# Editing a minibinder against Rickettsia bellii ribosomal protein uS5

The target, small ribosomal subunit protein uS5: MSKVRKNEEALSEVLVDVNRVTKVVKGGRRFAFSAYVVVGDKAGRVGAGHGKAKEVNEAREKAKQAAKKKMMKVSLYQNRTIHHDVIGRSGAAKVVLRRAKAGTGVIAGGSMRAIFDSLGVHDIVAKSIGSTNVYTMIAATFDALKKLSSPKSIAARRDKKMNEIFIKSSDIQVNE

The starting 64-residue minibinder: SAEEEFWMLYKGLIMQHYRAKREGGDPKLIAAYKKLYKQMHAAMNAGDVRNEKLIQQAEELLAQ

Structure prediction before any mutation:
């Protein structure tokens, strides 16, 4: 009885890479596979994970479970883009994410597009610099996404009770 | 190299299979991708990475 098919469709799963791994064992060579998967709810939650197994489907499933465990929430502006420009890094990879106007669409390389689509971002511009390796580009993108969460955390630590209350009391002077 | 070409086609079939499943593609194509990459997997484990029939079949299927 399969009455929870909507639940599977609500959680996006994208296989972004598969690589062959050779193991030297007694009796010769054996092949294993590594898979890299991005999951998301298209509502601000996204994760990526890596898995290894002797069969591709098994590796993919392990990667999916790892990605689910690593899901993070990203605060989105108008449920369509990021709040501000941000840079992420992983090894030699550098990713620049830019907020975009409604209607721009997702302008990003394939692996980064998988992250934004799974996240529910509709408008963003992303550039990768340096490494063309899918793994490092994905890692750098997630580093950037973590930094989007940091301003909210910083605001909480900056005496949000005091400064933001005073600012809101006199907010009629804010032009932006 | 022939082994690199075999691997590239094998990987391509896997990627297309899961992409088509996700996007609701033609069920016959989805099944064909899976059938062929499983055949290529078995051939690879047997050391037959120069199987021209499988290479040609993969090229034709991926061109669709």
């Amino acid at each position: 009885m399969s009455k929870v098919r909507k639940n599977e469709e609500a959680l996006s799963e994208v296989l972004v890479d598969v690589n062959r791994v050779t193991k030297v064992v007694k009796g010769g060579r054996r092949f294993a596979f590594s898979a890299y998967v991005v999951v998301g709810d298209k509502a601000g939650r996204v994760g990526a994970g890596h898995g290894k197994a002797k069969e591709v489907n098994e590796a993919r499933e392990k990667a999916k479970q790892a990605a689910k465990k690593k899901m993070m929430k990203v605060s989105l502006y108008q449920n369509r883009t990021i709040h501000h420009d941000v840079i992420g890094r992983s090894g030699a990879a550098k990713v620049v994410l830019r907020r975009a106007k409604a209607g721009t669409g997702v302008i990003a390389g394939g692996s980064m597009r998988a992250i934004f689509d799974s996240l529910g971002v509709h408008d963003i511009v992303a550039k990768s610099i340096g490494s063309t390796n899918v793994y490092t580009m994905i890692a750098a993108t997630f580093d950037a996404l973590k930094k989007l969460s940091s301003p909210k955390s910083i605001a909480a630590r900056r005496d949000k009770k005091m400064n933001e209350i005073f600012i809101k009391s006199s907010d009629i002077q804010v032009n932006e | 190299s022939a082994e690199e070409e075999f691997w590239m086609l094998y990987k391509g079939l896997i990627m297309q299979h899961y992409r088509a499943k996700r996007e609701g593609g033609d069920p016959k194509l989805i099944a064909a991708y899976k059938k062929l990459y499983k055949q290529m997997h078995a051939a690879m484990n047997a050391g037959d990475v120069r199987n021209e029939k499988l290479i040609q079949q993969a090229e034709e299927l991926l061109a669709q």

The site consists mostly of β-strands, where the target's hydrophobic L15, V18, F31 and F33 lie among charged residues such as D17 and R20. A neighbouring target helix adds V56, N57 and R60. The binder lays helix 1 across this surface, while helix 2 reaches target F31 and F33.

All structures and outcomes here are computational predictions, unconfirmed by experiment. Each candidate is made from the baseline, the best design so far, and compared with it.

## Helix 1 and its surroundings

The first candidate carries W7M and is predicted to bind more weakly. In helix 1, the binder's W7 lies against target V18, N19, R20 and F33. Methionine yields no reliable pose, so its contacts are unknown, but a thin, flexible chain probably cannot cover the same area as the broad indole ring.

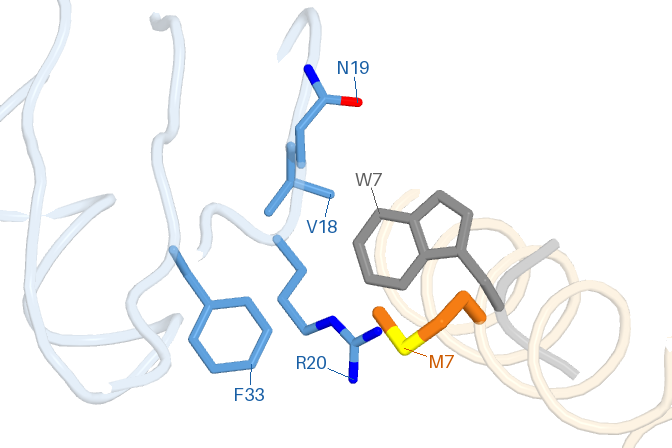
W7M is shown with the old side chain in gray, the new one in orange, and target V18, N19, R20 and F33 in blue. These views use one predicted model apiece and draw its polar contacts as dashes; the text goes by what most predictions agree on, which may be fewer bonds.

With M8R, Q16R and Y18F together, the modelled interface improves, and this becomes the baseline. The binder's F18 keeps the tyrosine's packing against target L15 and R60 but gives up its hydrogen bond to target N57. Positions 8 and 16, also in helix 1, make no lasting contact before or after. The contacts do not explain the gain, and no single edit can claim it.

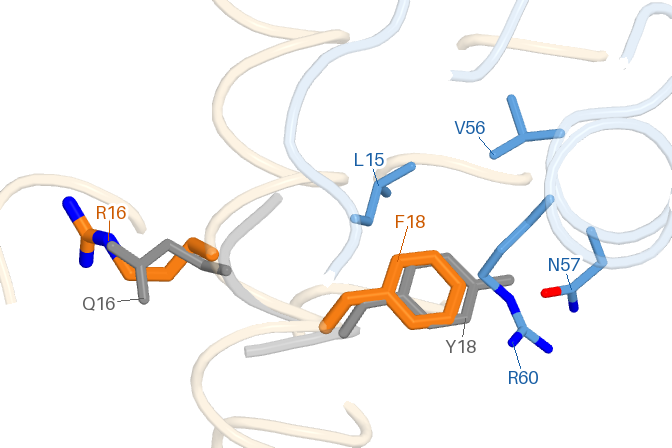
Y18F and Q16R are shown with target L15, V56, N57 and R60.

Combining F18V, N45E and V49F gives what is expected to be a weaker binder. In the baseline, F18 covers target L15 and R60, N45 in helix 2 grazes target R30, and the loop residue V49 rests on target F31. The candidate cannot be placed with confidence. Valine may be too short to replace the ring, though either other edit could also be responsible.

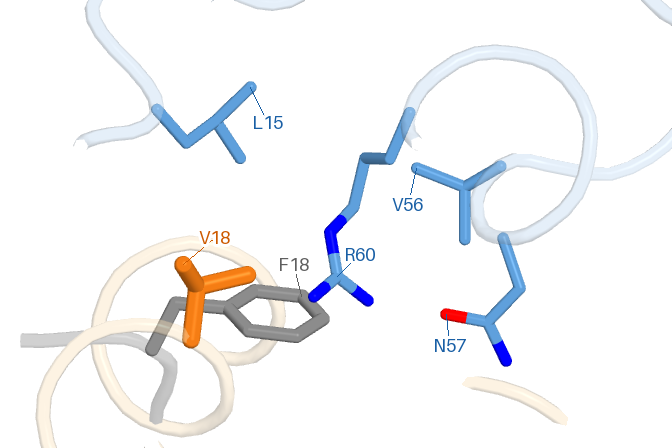
F18V is shown with target L15, V56, N57 and R60.

S1D leaves predicted binding about the same and is not kept. Neither residue at the binder's N-terminus holds on to the target. Elsewhere, binder G47 gains a backbone hydrogen bond with target G28, while E3 loses its salt bridge to target R20 and M44 leaves target F33.

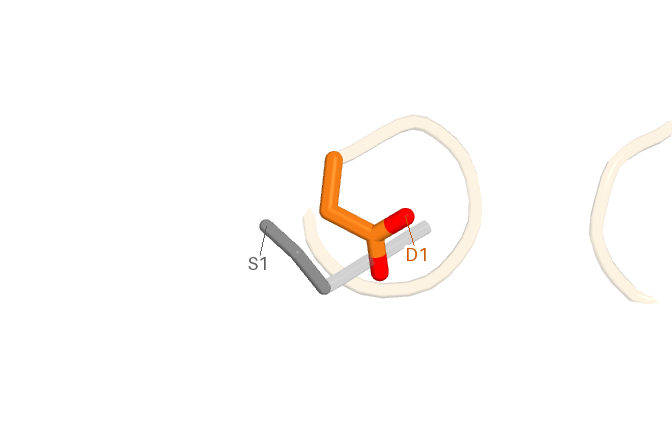
S1D is shown with no target residue close enough to draw.

The modelled interface deteriorates with R22L and V49D. The helix 1 residue R22 normally leans on target V14, and V49 on target F31, but no dependable pose emerges for the replacements. Aspartate is a poor partner for an aromatic face, and leucine lacks arginine's reach and charge, so either could contribute.

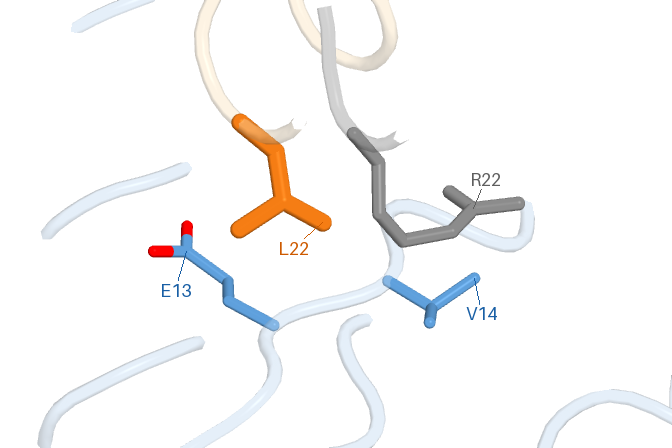
R22L is shown with target E13 and V14.

F18Y with Q56R makes no appreciable difference to predicted binding, so the baseline stands. Tyrosine restores the hydrogen bond to target N57, while binder position 56, in helix 3, stays out of contact. Other shifts may offset each other: binder R22 gains a salt bridge to target D117, for example, but binder R50 approaches the like-charged target R29.

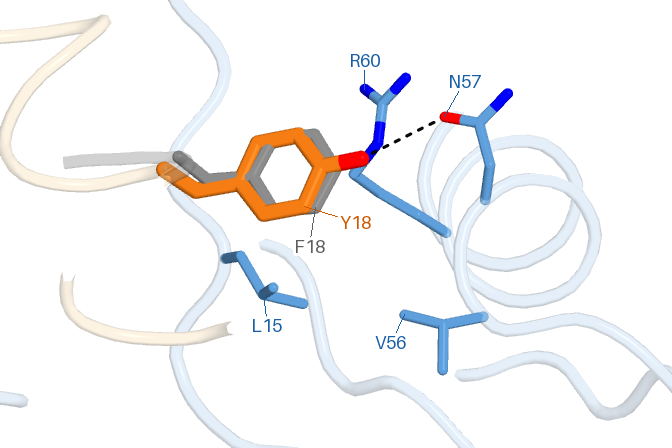
F18Y is shown with target L15, V56, N57 and R60.

## Contacts along the target's strands

The candidate with K11H, H41D and M44G is predicted to bind far more weakly. In helix 1, K11 forms a salt bridge with target D17 and a hydrogen bond to the backbone of target V18. In helix 2, H41 touches target F33 and E55, and M44 covers target F31 and F33. No convincing pose remains, plausibly because a charge pair and aromatic packing are disturbed at once.

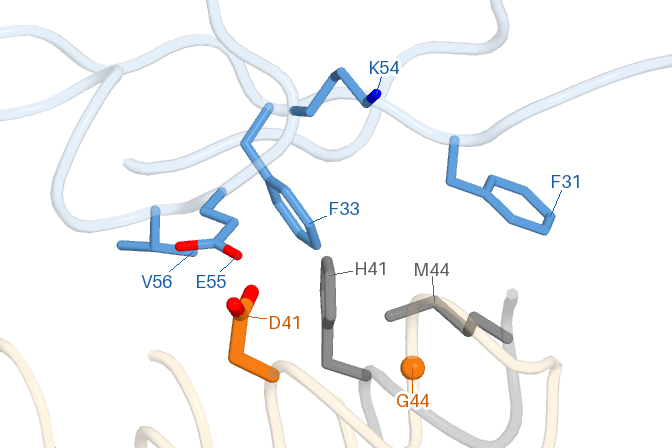
H41D and M44G are shown with target F31, F33, K54, E55 and V56.

Next come F18H, R22T and V49Q, and the modelled interface deteriorates. The original side chains meet target L15 and R60, V14, and F31, respectively. Where the new ones sit is uncertain, but each is shorter or more polar, which likely suits these largely nonpolar contacts less well.

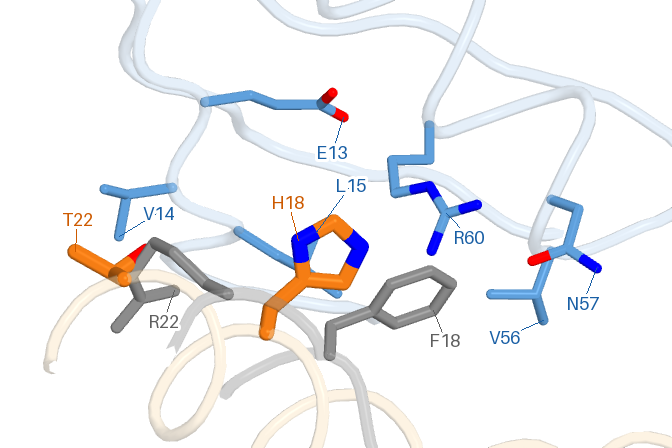
F18H and R22T are shown with target E13, V14, L15, V56, N57 and R60.

K11N alone is expected to make a much weaker binder. Asparagine is neutral and shorter than lysine, so it cannot reproduce the salt bridge to target D17 and may not reach the backbone of target V18. The complex no longer has a trustworthy pose. This single edit suggests that lysine's charge, length or both matter greatly here.

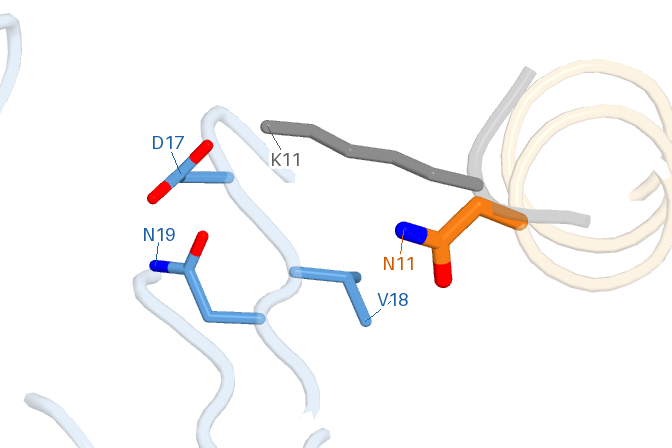
K11N is shown with target D17, V18 and N19.

With F18Y on its own, the modelled interface holds level, and F18 stays. The tyrosine ring still lies against target L15 and R60 and adds hydrogen bonds to target N57 and R60. Those bonds may only repay the cost of taking the hydroxyl out of water. Since either ring serves, the earlier gain is hard to attribute to Y18F.

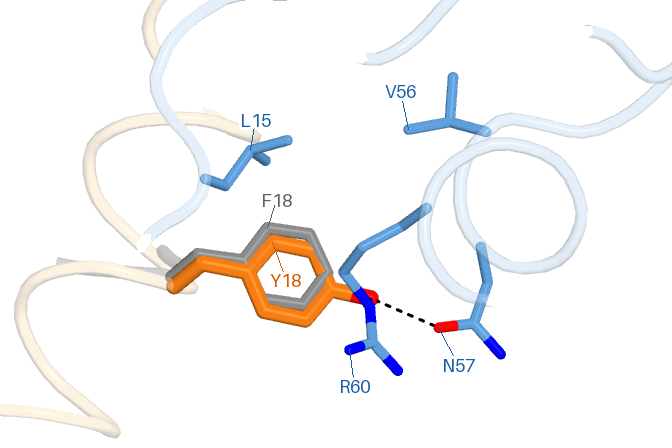
F18Y is shown beside target L15, V56, N57 and R60.

E3T has little effect on predicted binding and is not carried forward. Near the start of helix 1, E3 pairs with target R20 and R29, whereas threonine makes no persistent contact. These salt bridges may be worth little, or new contacts may compensate, including those of binder F18 with target V56 and N57.

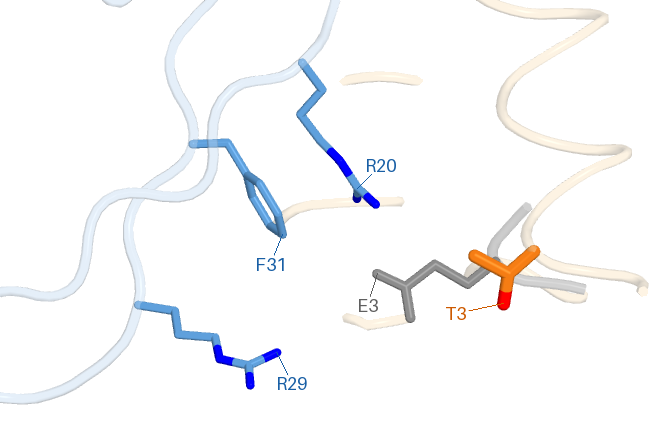
E3T is shown with target R20, R29 and F31.

Pairing K11V with V49E gives a candidate predicted to bind more weakly. It removes the charge that meets target D17 and puts an acid where valine touched target F31. Both changes look unfavourable, but no reliable pose is available and their effects cannot be separated.

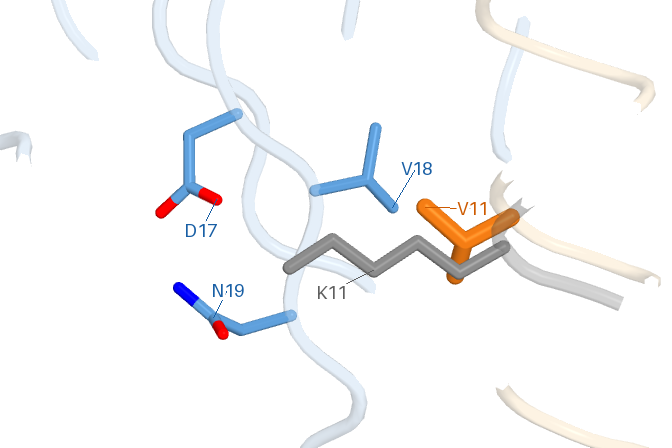
K11V is shown with target D17, V18 and N19.

## Helix 2 and the first turns of helix 1

Y10S and K34H leave the modelled interface about as good as before, and neither is kept. The binder's Y10 lies against target F33 and V56, and K34 in helix 2 just brushes target N57. Neither replacement keeps a contact. Among other shifts, binder M15 gains target V18, while I14 loses target V56 and M44 loses target F33. The tyrosine appears dispensable, at least in this pairing.

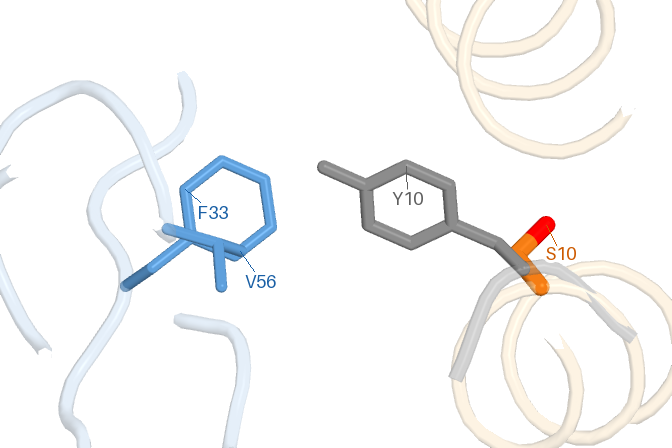
Y10S is shown with target F33 and V56.

With Y33R and A42K, the design is predicted to bind slightly more tightly and becomes the baseline. Both positions are in helix 2, and neither engages the target steadily before or after. New packing appears between binder E3 and target R20, and between binder Y37 and target V56. The small benefit may be indirect and cannot be assigned to either edit.

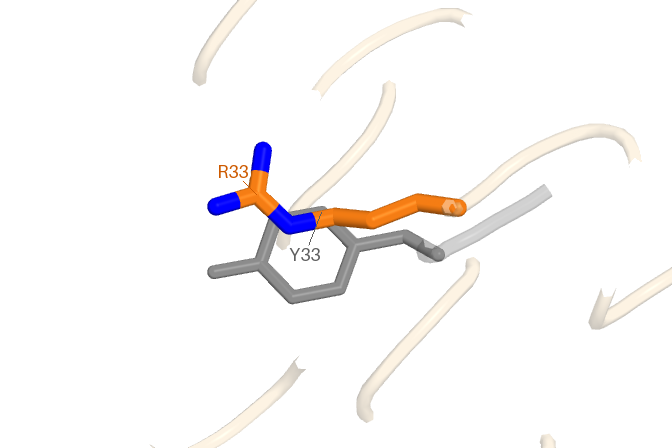
Y33R is shown with no target residue near enough to draw.

W7D makes the modelled interface deteriorate. Aspartate forms a salt bridge with target R20 but gives up the tryptophan's packing across target V18, N19, R20 and F33. The binder's K11 also loses its hydrogen bond to the target backbone. A complementary charge apparently does not make up for the missing ring.

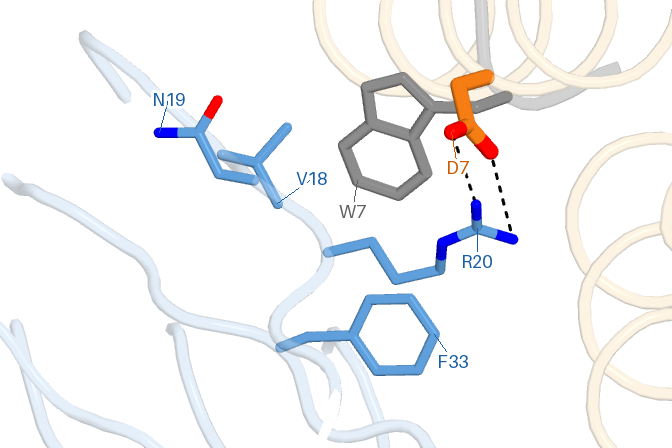
W7D is shown with target V18, N19, R20 and F33.

Predicted binding is essentially unchanged by E5F and A31E, so the baseline stays. These binder positions, in helices 1 and 2 respectively, have no stable contact with the target in either form, which fits the neutral result.

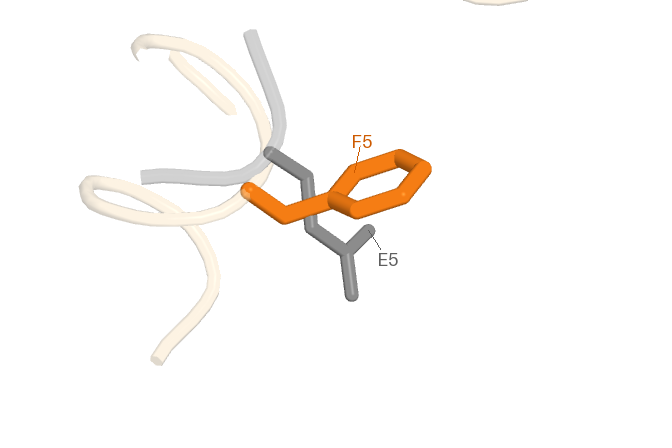
E5F is shown with no target residue within drawing distance.

The Y10V candidate is expected to be a much stronger binder, and it becomes the baseline. Tyrosine touched target F33, while valine makes no steady contact of its own. One helical turn along, however, binder I14 gains packing on target V18 and F33, and M15 gains target V18, although K11 loses its backbone hydrogen bond.

Removing the bulky ring may let these neighbours settle against the strands. Smaller size alone seems insufficient, since serine, tried alongside K34H on an earlier baseline, brought no gain. Valine may retain nonpolar support for I14 that serine cannot offer.

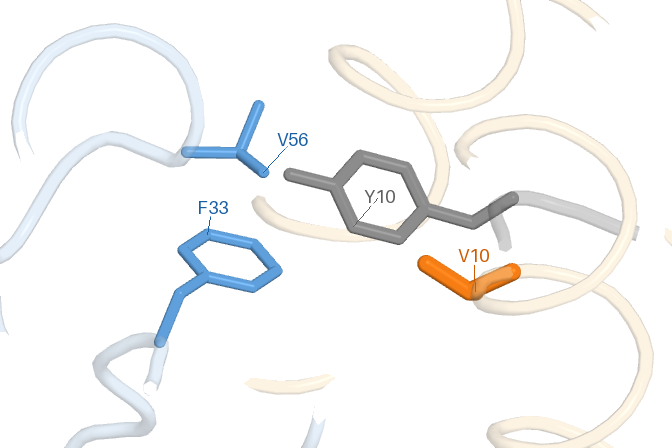
Y10V is shown with target F33 and V56.

With W7Q, the design is predicted to bind far more weakly. Glutamine still touches target R20 but loses target V18, N19 and F33, and binder E3 loses its salt bridge to target R29 along with its packing. New hydrogen bonds from K11 to target N19 and from N45 to target R20 do not compensate. As with methionine and aspartate, the likely cost is the missing aromatic surface.

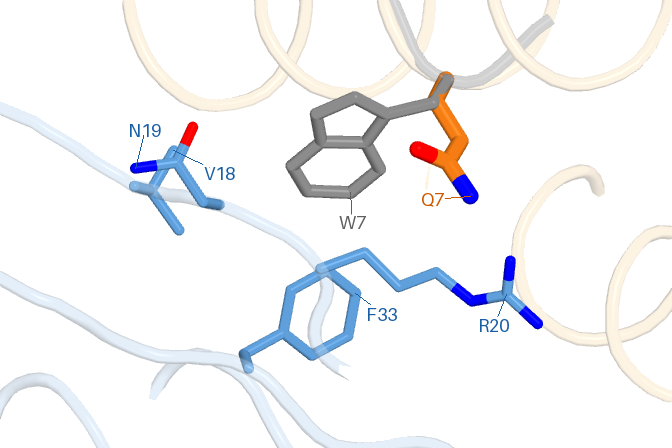
W7Q is shown with target V18, N19, R20 and F33.

## The whole interface

The best design is the Y10V candidate, which carries M8R, Y10V, Q16R, Y18F, Y33R and A42K. Its interface is modelled with confidence, and it is predicted to bind far more tightly than the start.

Its sequence: SAEEEFWRLVKGLIMRHFRAKREGGDPKLIAARKKLYKQMHKAMNAGDVRNEKLIQQAEELLAQ

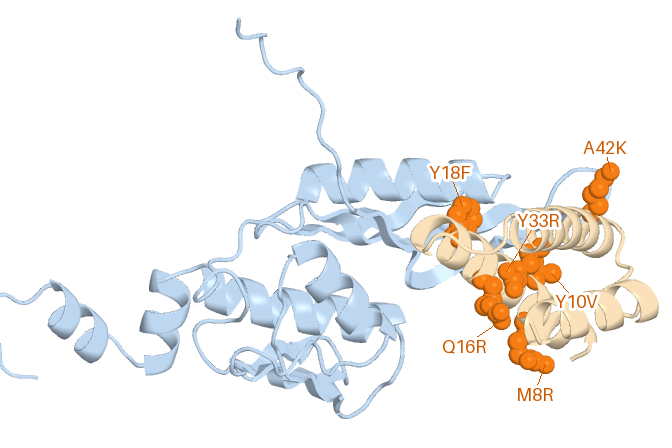
The final complex is shown with the target in pale blue, the binder in pale orange, and side chains that differ from the start as orange spheres.

The predictions favour a binder whose helix 1 carries most of the interface. The clearest preferences are tryptophan at position 7, spanning target V18, N19, R20 and F33, and lysine at 11, paired with target D17. Valine is favoured over tyrosine at 10, apparently helping the hydrophobic I14 and M15 gather around target V18. At 18, either phenylalanine or tyrosine suits target L15 and R60.

In support, the binder's R22 meets target V14, and helix 2 places Y37 on target V56 and H41, M44 and N45 around target F31 and F33. None of these was edited alone, so their individual importance is less certain.

The predictions argue against trading W7 for a smaller or polar side chain and against removing the charge at 11. More tentatively, they disfavour a smaller residue at 18 or replacing V49, since those edits came only in combinations. Extra hydrogen bonds or salt bridges are no guarantee of tighter predicted binding, especially when they cost hydrophobic packing.